# Reading a nanobody interface, mutation by mutation

The target is the protein with UniProt accession O13800. The site combines strands, a helical face carrying acidic and polar side chains, and nearby loops.

Target sequence: MNQVTQFSGNSANLMLYWILKSYYSRFDRIMWIDTLGTFNPAALPLPCLEKTMLVRSFDAQGLKDAVDELESNLKSSEDQAYALCIDSFSNPIGLLMAQGNISFAHAFMMTLGRKCRILTRKFRLAVYLSTSLVYIKQLHLSKPALGNSWPFCLDHSYILEDQQHNKCLVHCNQSRKDLLGCSQLFLLLKGSFTHEYLTIDFYNGTPVSVSSKLHVSPSLYHSSTLNSPS

The binder is a nanobody of 123 residues, starting from: DVQLVESGGGLVQPGGSLRLSCAASGRTFSSYAVGWFRQAPGKEREFIGAISGSGGSTYYAVSEKGRFTISRDNSKNTLYLQMNSLRPEDTAVYYCAAHRGTALFYPDEYDYWGQGTLVTVSS

Numbering is sequential along each chain, with no antibody scheme. Structures and binding outcomes alike are a model's predictions, not measurements.

Initially, the binder's CDR2 loop and adjoining framework pair with the backbone of target L54 and R56, while its CDR3 loop reaches target M53, E69 and N73. Each round mutates the best design so far, called the reference.

## Round 1: S57T

Q: Binder S57, in CDR2, hydrogen-bonds to the target's own S57. Would S57T be a step backward?

A: Yes, predicted binding worsens greatly. No reliable pose emerges, so there are no contacts to explain the drop. The starting design remains the reference.

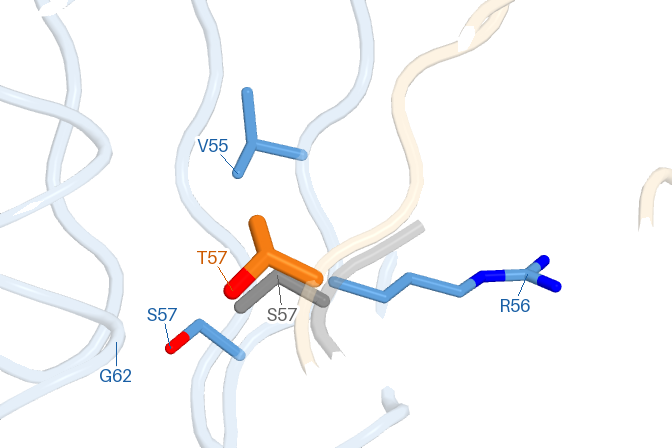
Binder S57T, with the old side chain gray, the new one orange, and target V55, R56, S57 and G62 blue. In every panel, a dashed line is a polar contact in that particular model; some don't hold up in repeat predictions, and the text doesn't count them.

## Round 2: S54R and T102N

Q: In CDR2, S54 hydrogen-bonds to target D65; in CDR3, T102 grazes target E69 and S72. Does the S54R/T102N variant bind better or worse than the reference?

A: Neither; the prediction is about the same. Binder R54 finds no steady partner, while N102 rests against target E69 and hydrogen-bonds to target S72. Neighbouring CDR3 contacts rearrange, so gains and losses may cancel. Neither mutation is kept.

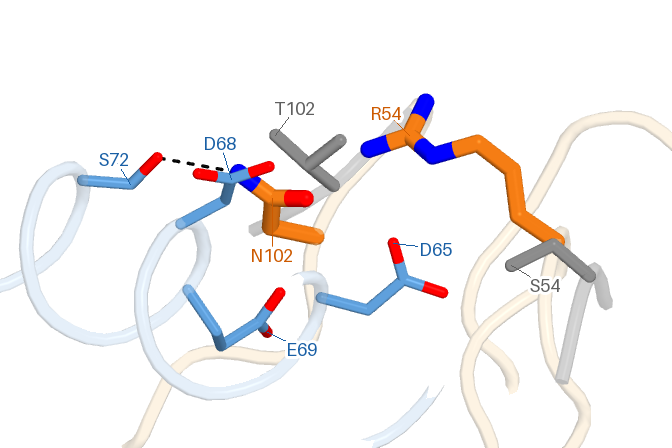
Binder T102N and S54R with target D65, D68, E69 and S72.

## Round 3: H99K and F105L

Q: In CDR3, H99 has no steady target contact, and F105 lies against target M53 and N73. Is the H99K/F105L variant a stronger binder or a weaker one?

A: A stronger one, as modelled. Binder K99 also lacks a steady partner, and L105 retains only target M53. The contacts do not explain the gain, and neither mutation can be credited alone. Both enter the reference.

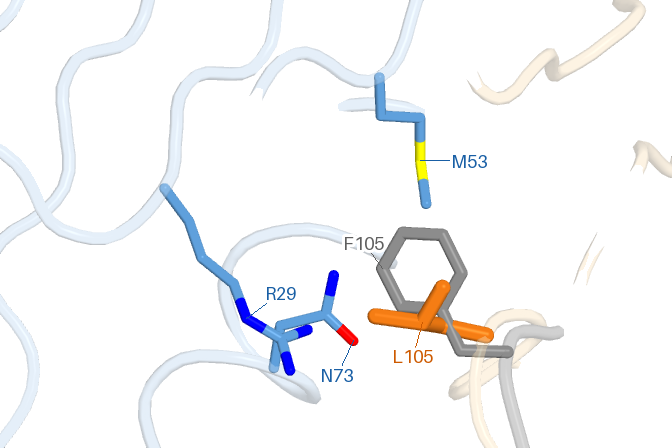
Binder F105L with target R29, M53 and N73.

## Round 4: Y106F

Q: Binder Y106, in CDR3, hydrogen-bonds to target R29. Does Y106F leave binding intact?

A: No, it impairs predicted binding. Phenylalanine lacks tyrosine's hydroxyl and only brushes target R29 and N73. The missing hydrogen bond is the likely cost, though other contacts shift too. Binder Y106 stays.

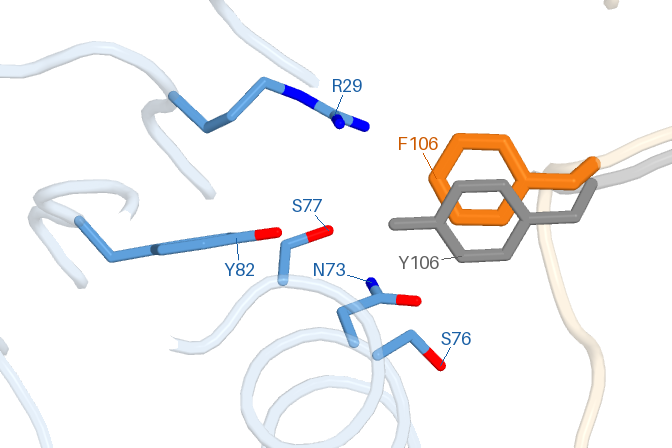
Binder Y106F with target R29, N73, S76, S77 and Y82.

## Round 5: A103R

Q: Binder A103, in CDR3, hydrogen-bonds through its backbone to target E69. Would A103R set the binder back?

A: No, it is a large predicted step forward. Arginine keeps that bond, lies along target S72, and hydrogen-bonds to the S72 backbone and to target S76. CDR2 also gains bonds to target D65 and G62. The longer, polar side chain probably engages a stretch of helix that alanine cannot reach. A103R joins the reference.

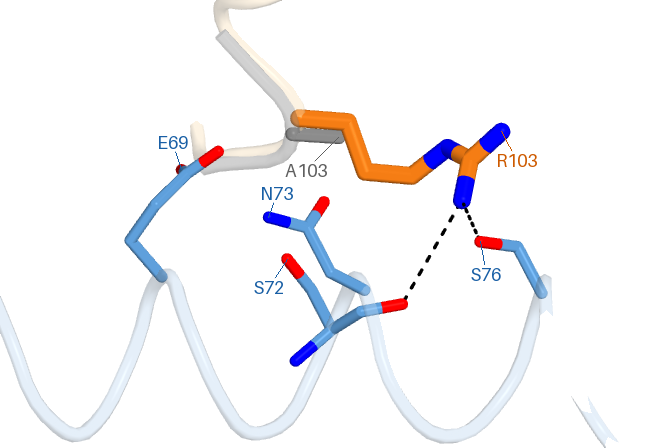
Binder A103R with target E69, S72, N73 and S76.

## Round 6: T58E, K65Y and L105M

Q: Binder T58, in CDR2, pairs backbone to backbone with target R56. Framework K65 skims target P41 and L46, and binder L105 touches target M53. Does the T58E/K65Y/L105M variant bind the target better or worse than the reference?

A: Neither; computed binding is much the same. Binder E58 adds a salt bridge to target R56, Y65 settles against target F39, L54 and R56, and M105 keeps target M53. However, binder S52 and Y59 lose hydrogen bonds to target D65, perhaps offsetting the gains. The reference stands.

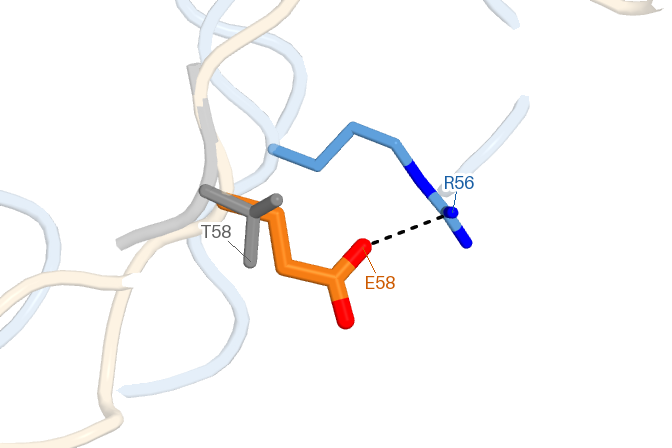
Binder T58E with target R56.

## Round 7: T58E and L105M

Q: Binder T58 and L105 again start against target R56 and M53, respectively. Do just T58E and L105M give a stronger binder or a weaker one?

A: Neither; it is predicted to bind equivalently. The salt bridge returns, binder E58 also touches target F58, and the same bonds to target D65 disappear. Omitting K65Y thus makes little apparent difference here. Neither mutation is kept.

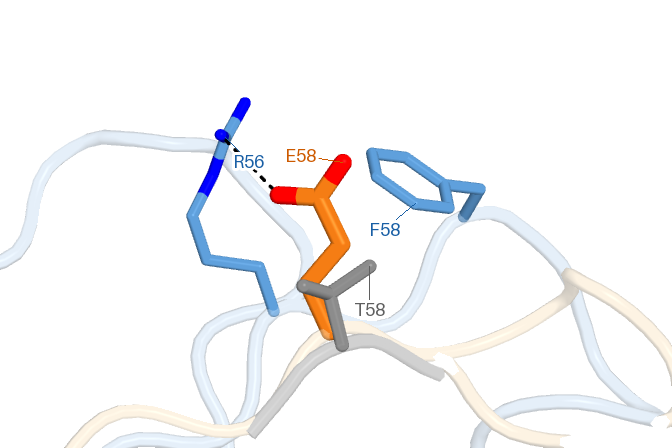
Binder T58E with target R56 and F58.

## Round 8: S54R and S57T

Q: Binder S54 hydrogen-bonds to target D65, and binder S57 to target S57 and the G62 backbone. Do S54R and S57T leave binding intact?

A: Yes, predicted binding is essentially untouched. Binder R54 forms salt bridges with target D59 and D65, while T57 keeps the bond to target S57 but not G62. Binder S52 and Y59 lose their bonds to target D65. Threonine may be tolerated now because binder R54 or R103 steadies the complex. The reference is unchanged.

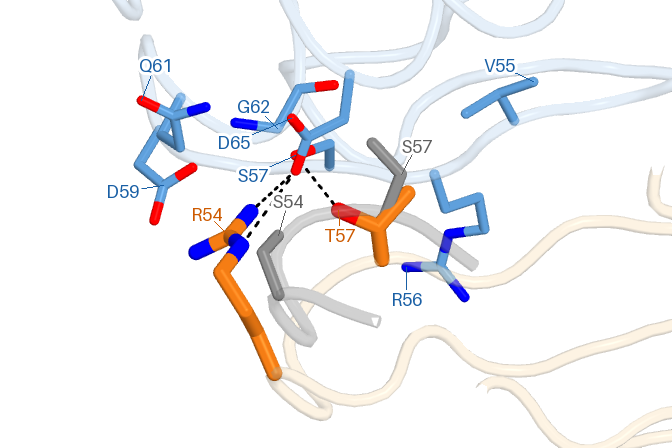
Binder S57T and S54R with target S57, D59, Q61, G62 and D65.

## Round 9: Y59F and K65Y

Q: Binder Y59, in CDR2, covers target M53, V55 and E69 and hydrogen-bonds to the target's D65 backbone. Binder K65 only skims the surface. Does the Y59F/K65Y pair lose ground?

A: No, it is a slight predicted step forward. Binder F59 gives up the bond but adds target A66 to its packing, and Y65 lies against target F39 and L54. Better hydrophobic contact may explain the gain, although neither mutation is tested alone. Both are carried forward.

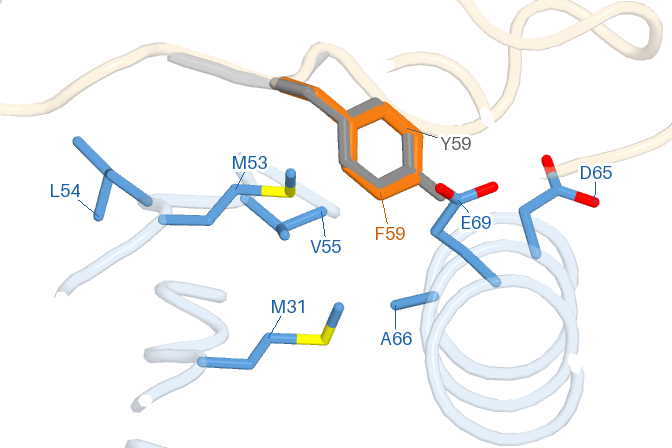
Binder Y59F with target M53, V55, D65, A66 and E69.

## Round 10: S57T and T58E

Q: Binder S57 bonds to target S57 and G62, and binder T58 to the backbone of target R56. Does the S57T/T58E variant bind better or worse than the reference?

A: Neither; it is expected to be about the same. Binder T57 touches target G62 and hydrogen-bonds to target D65 instead, and E58 forms its salt bridge with target R56. Binder S52, S54 and Y60 lose some packing, suggesting an even trade. Both mutations are dropped.

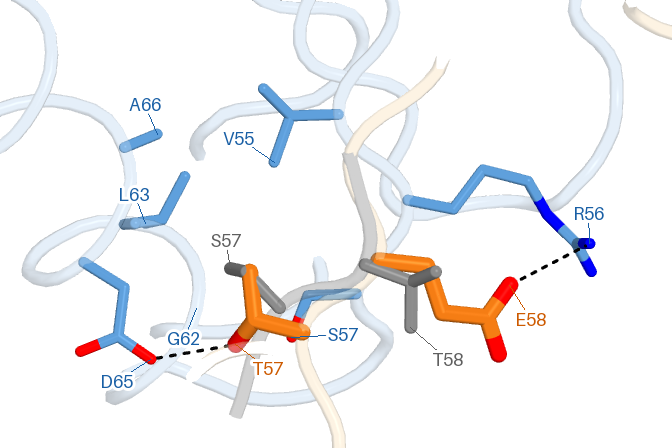
Binder S57T and T58E with target R56, S57, G62 and D65.

## Round 11: S54R

Q: Binder S54 now touches target Q61 as well as bonding to target D65. Does S54R alone make a stronger binder or a weaker one?

A: Neither; modelled binding is equivalent. Arginine forms a salt bridge with target D65 but sits near the positive target K64, so repulsion may offset attraction. Serine stays.

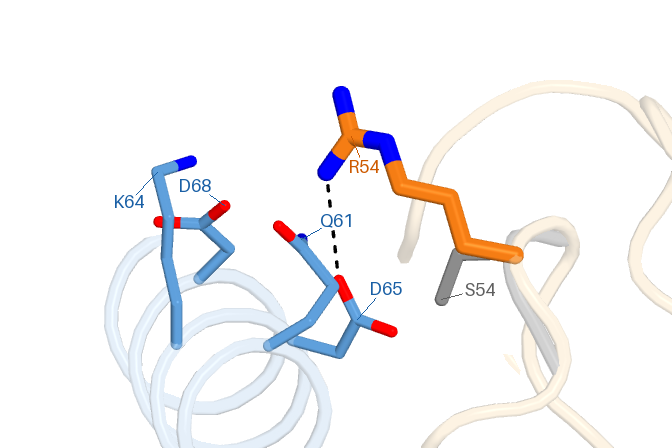
Binder S54R with target Q61, K64, D65 and D68.

## Round 12: T58E

Q: Binder T58 holds target R56 backbone to backbone. Does T58E alone preserve binding?

A: Yes, the prediction hardly moves. Glutamate retains the pairing, adds the salt bridge and touches target F58, while CDR3 loses a bond to target S76. The backbone pairing probably matters most, since a salt bridge often barely repays the cost of shedding water. Threonine stays.

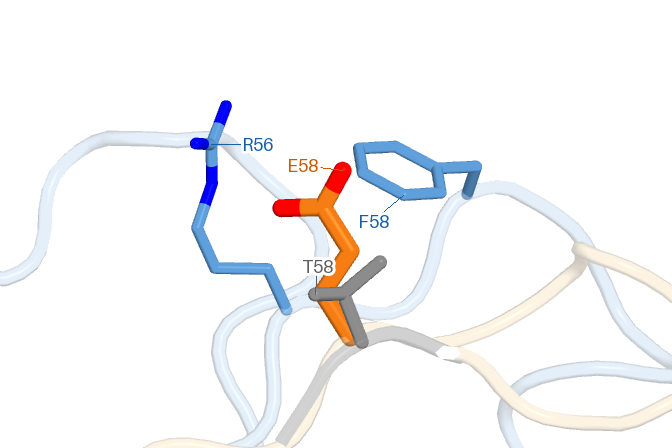
Binder T58E beside target R56 and F58.

## Round 13: R103H

Q: Binder R103 lies on target S72 and bonds to target E69 and S76. Would R103H be a step backward?

A: No, the prediction is more like standing still. Histidine keeps both bonds and rests against target S72, N73 and S76. This suggests that reach and hydrogen bonding matter more here than a full positive charge. The reference keeps arginine.

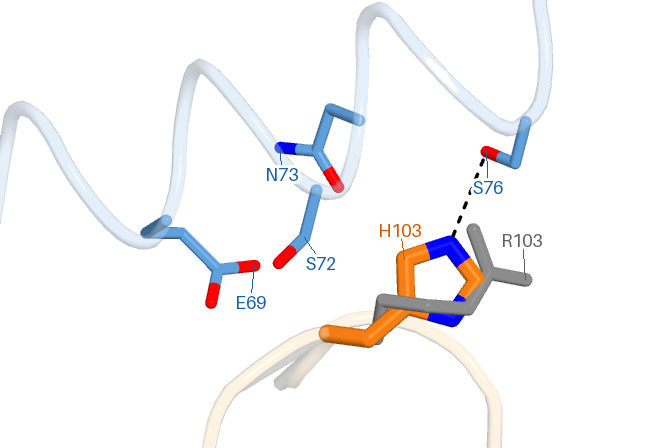
Binder R103H with target E69, S72, N73 and S76.

## Round 14: G56N, S57T and T58E

Q: In CDR2, G56 lightly brushes target R56 through D59, G62 and D65. Binder S57 bonds to target S57 and G62, and binder T58 to target R56. Does the G56N/S57T/T58E variant bind better or worse than the reference?

A: Neither; predicted binding is about the same. Binder N56 makes only glancing contact, and T57 and E58 repeat their round 10 interactions, so asparagine appears to add little. None of the mutations is kept.

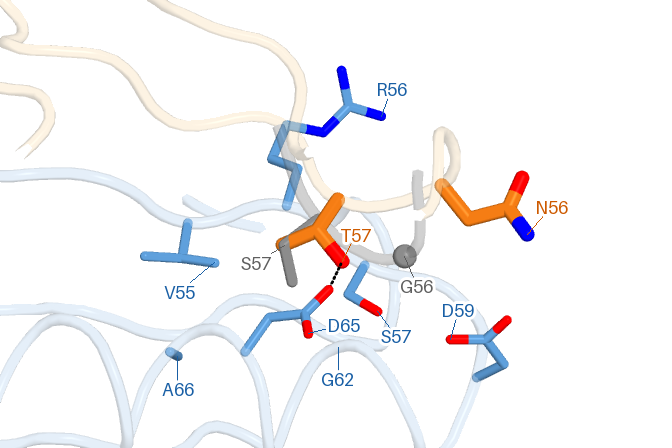
Binder S57T and G56N with target R56, S57, D59, G62 and D65.

## The design with Y59F, K65Y, H99K, A103R and F105L

The best design is the reference from round 9. It has a confidently modelled interface and is predicted to bind far better than the start.

Final sequence: DVQLVESGGGLVQPGGSLRLSCAASGRTFSSYAVGWFRQAPGKEREFIGAISGSGGSTFYAVSEYGRFTISRDNSKNTLYLQMNSLRPEDTAVYYCAAKRGTRLLYPDEYDYWGQGTLVTVSS

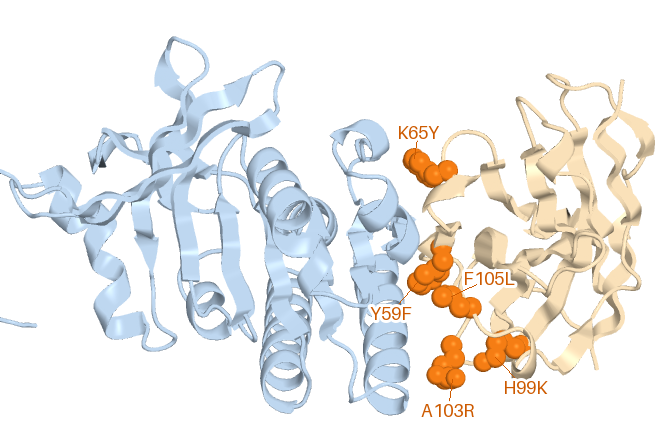
The whole final complex, with the target pale blue, the binder pale orange, and side chains that differ from the start as orange spheres.

## What this target wants

The predictions favor a binder that pairs with the target's strand through the backbones of binder positions 58 and 60, then covers the surface around target F39, M53, L54 and V55 with hydrophobic or aromatic side chains. Binder F59, V62, Y65 and L105 fill that role, though their individual contributions are unresolved.

Along the helix, they favor hydrogen bonding. The clearest preference is at binder position 103, for a polar side chain that reaches target S72 and S76, whether arginine or histidine. Tyrosine is preferred at binder position 106, near target R29, and serines suffice at binder positions 52, 54 and 57.

The predictions argue against removing the hydroxyl of binder Y106. They also urge caution with S57T, which is very costly alone in the starting design, though tolerated in later combinations. Extra salt bridges from binder positions 54 and 58 bring no clear predicted gain.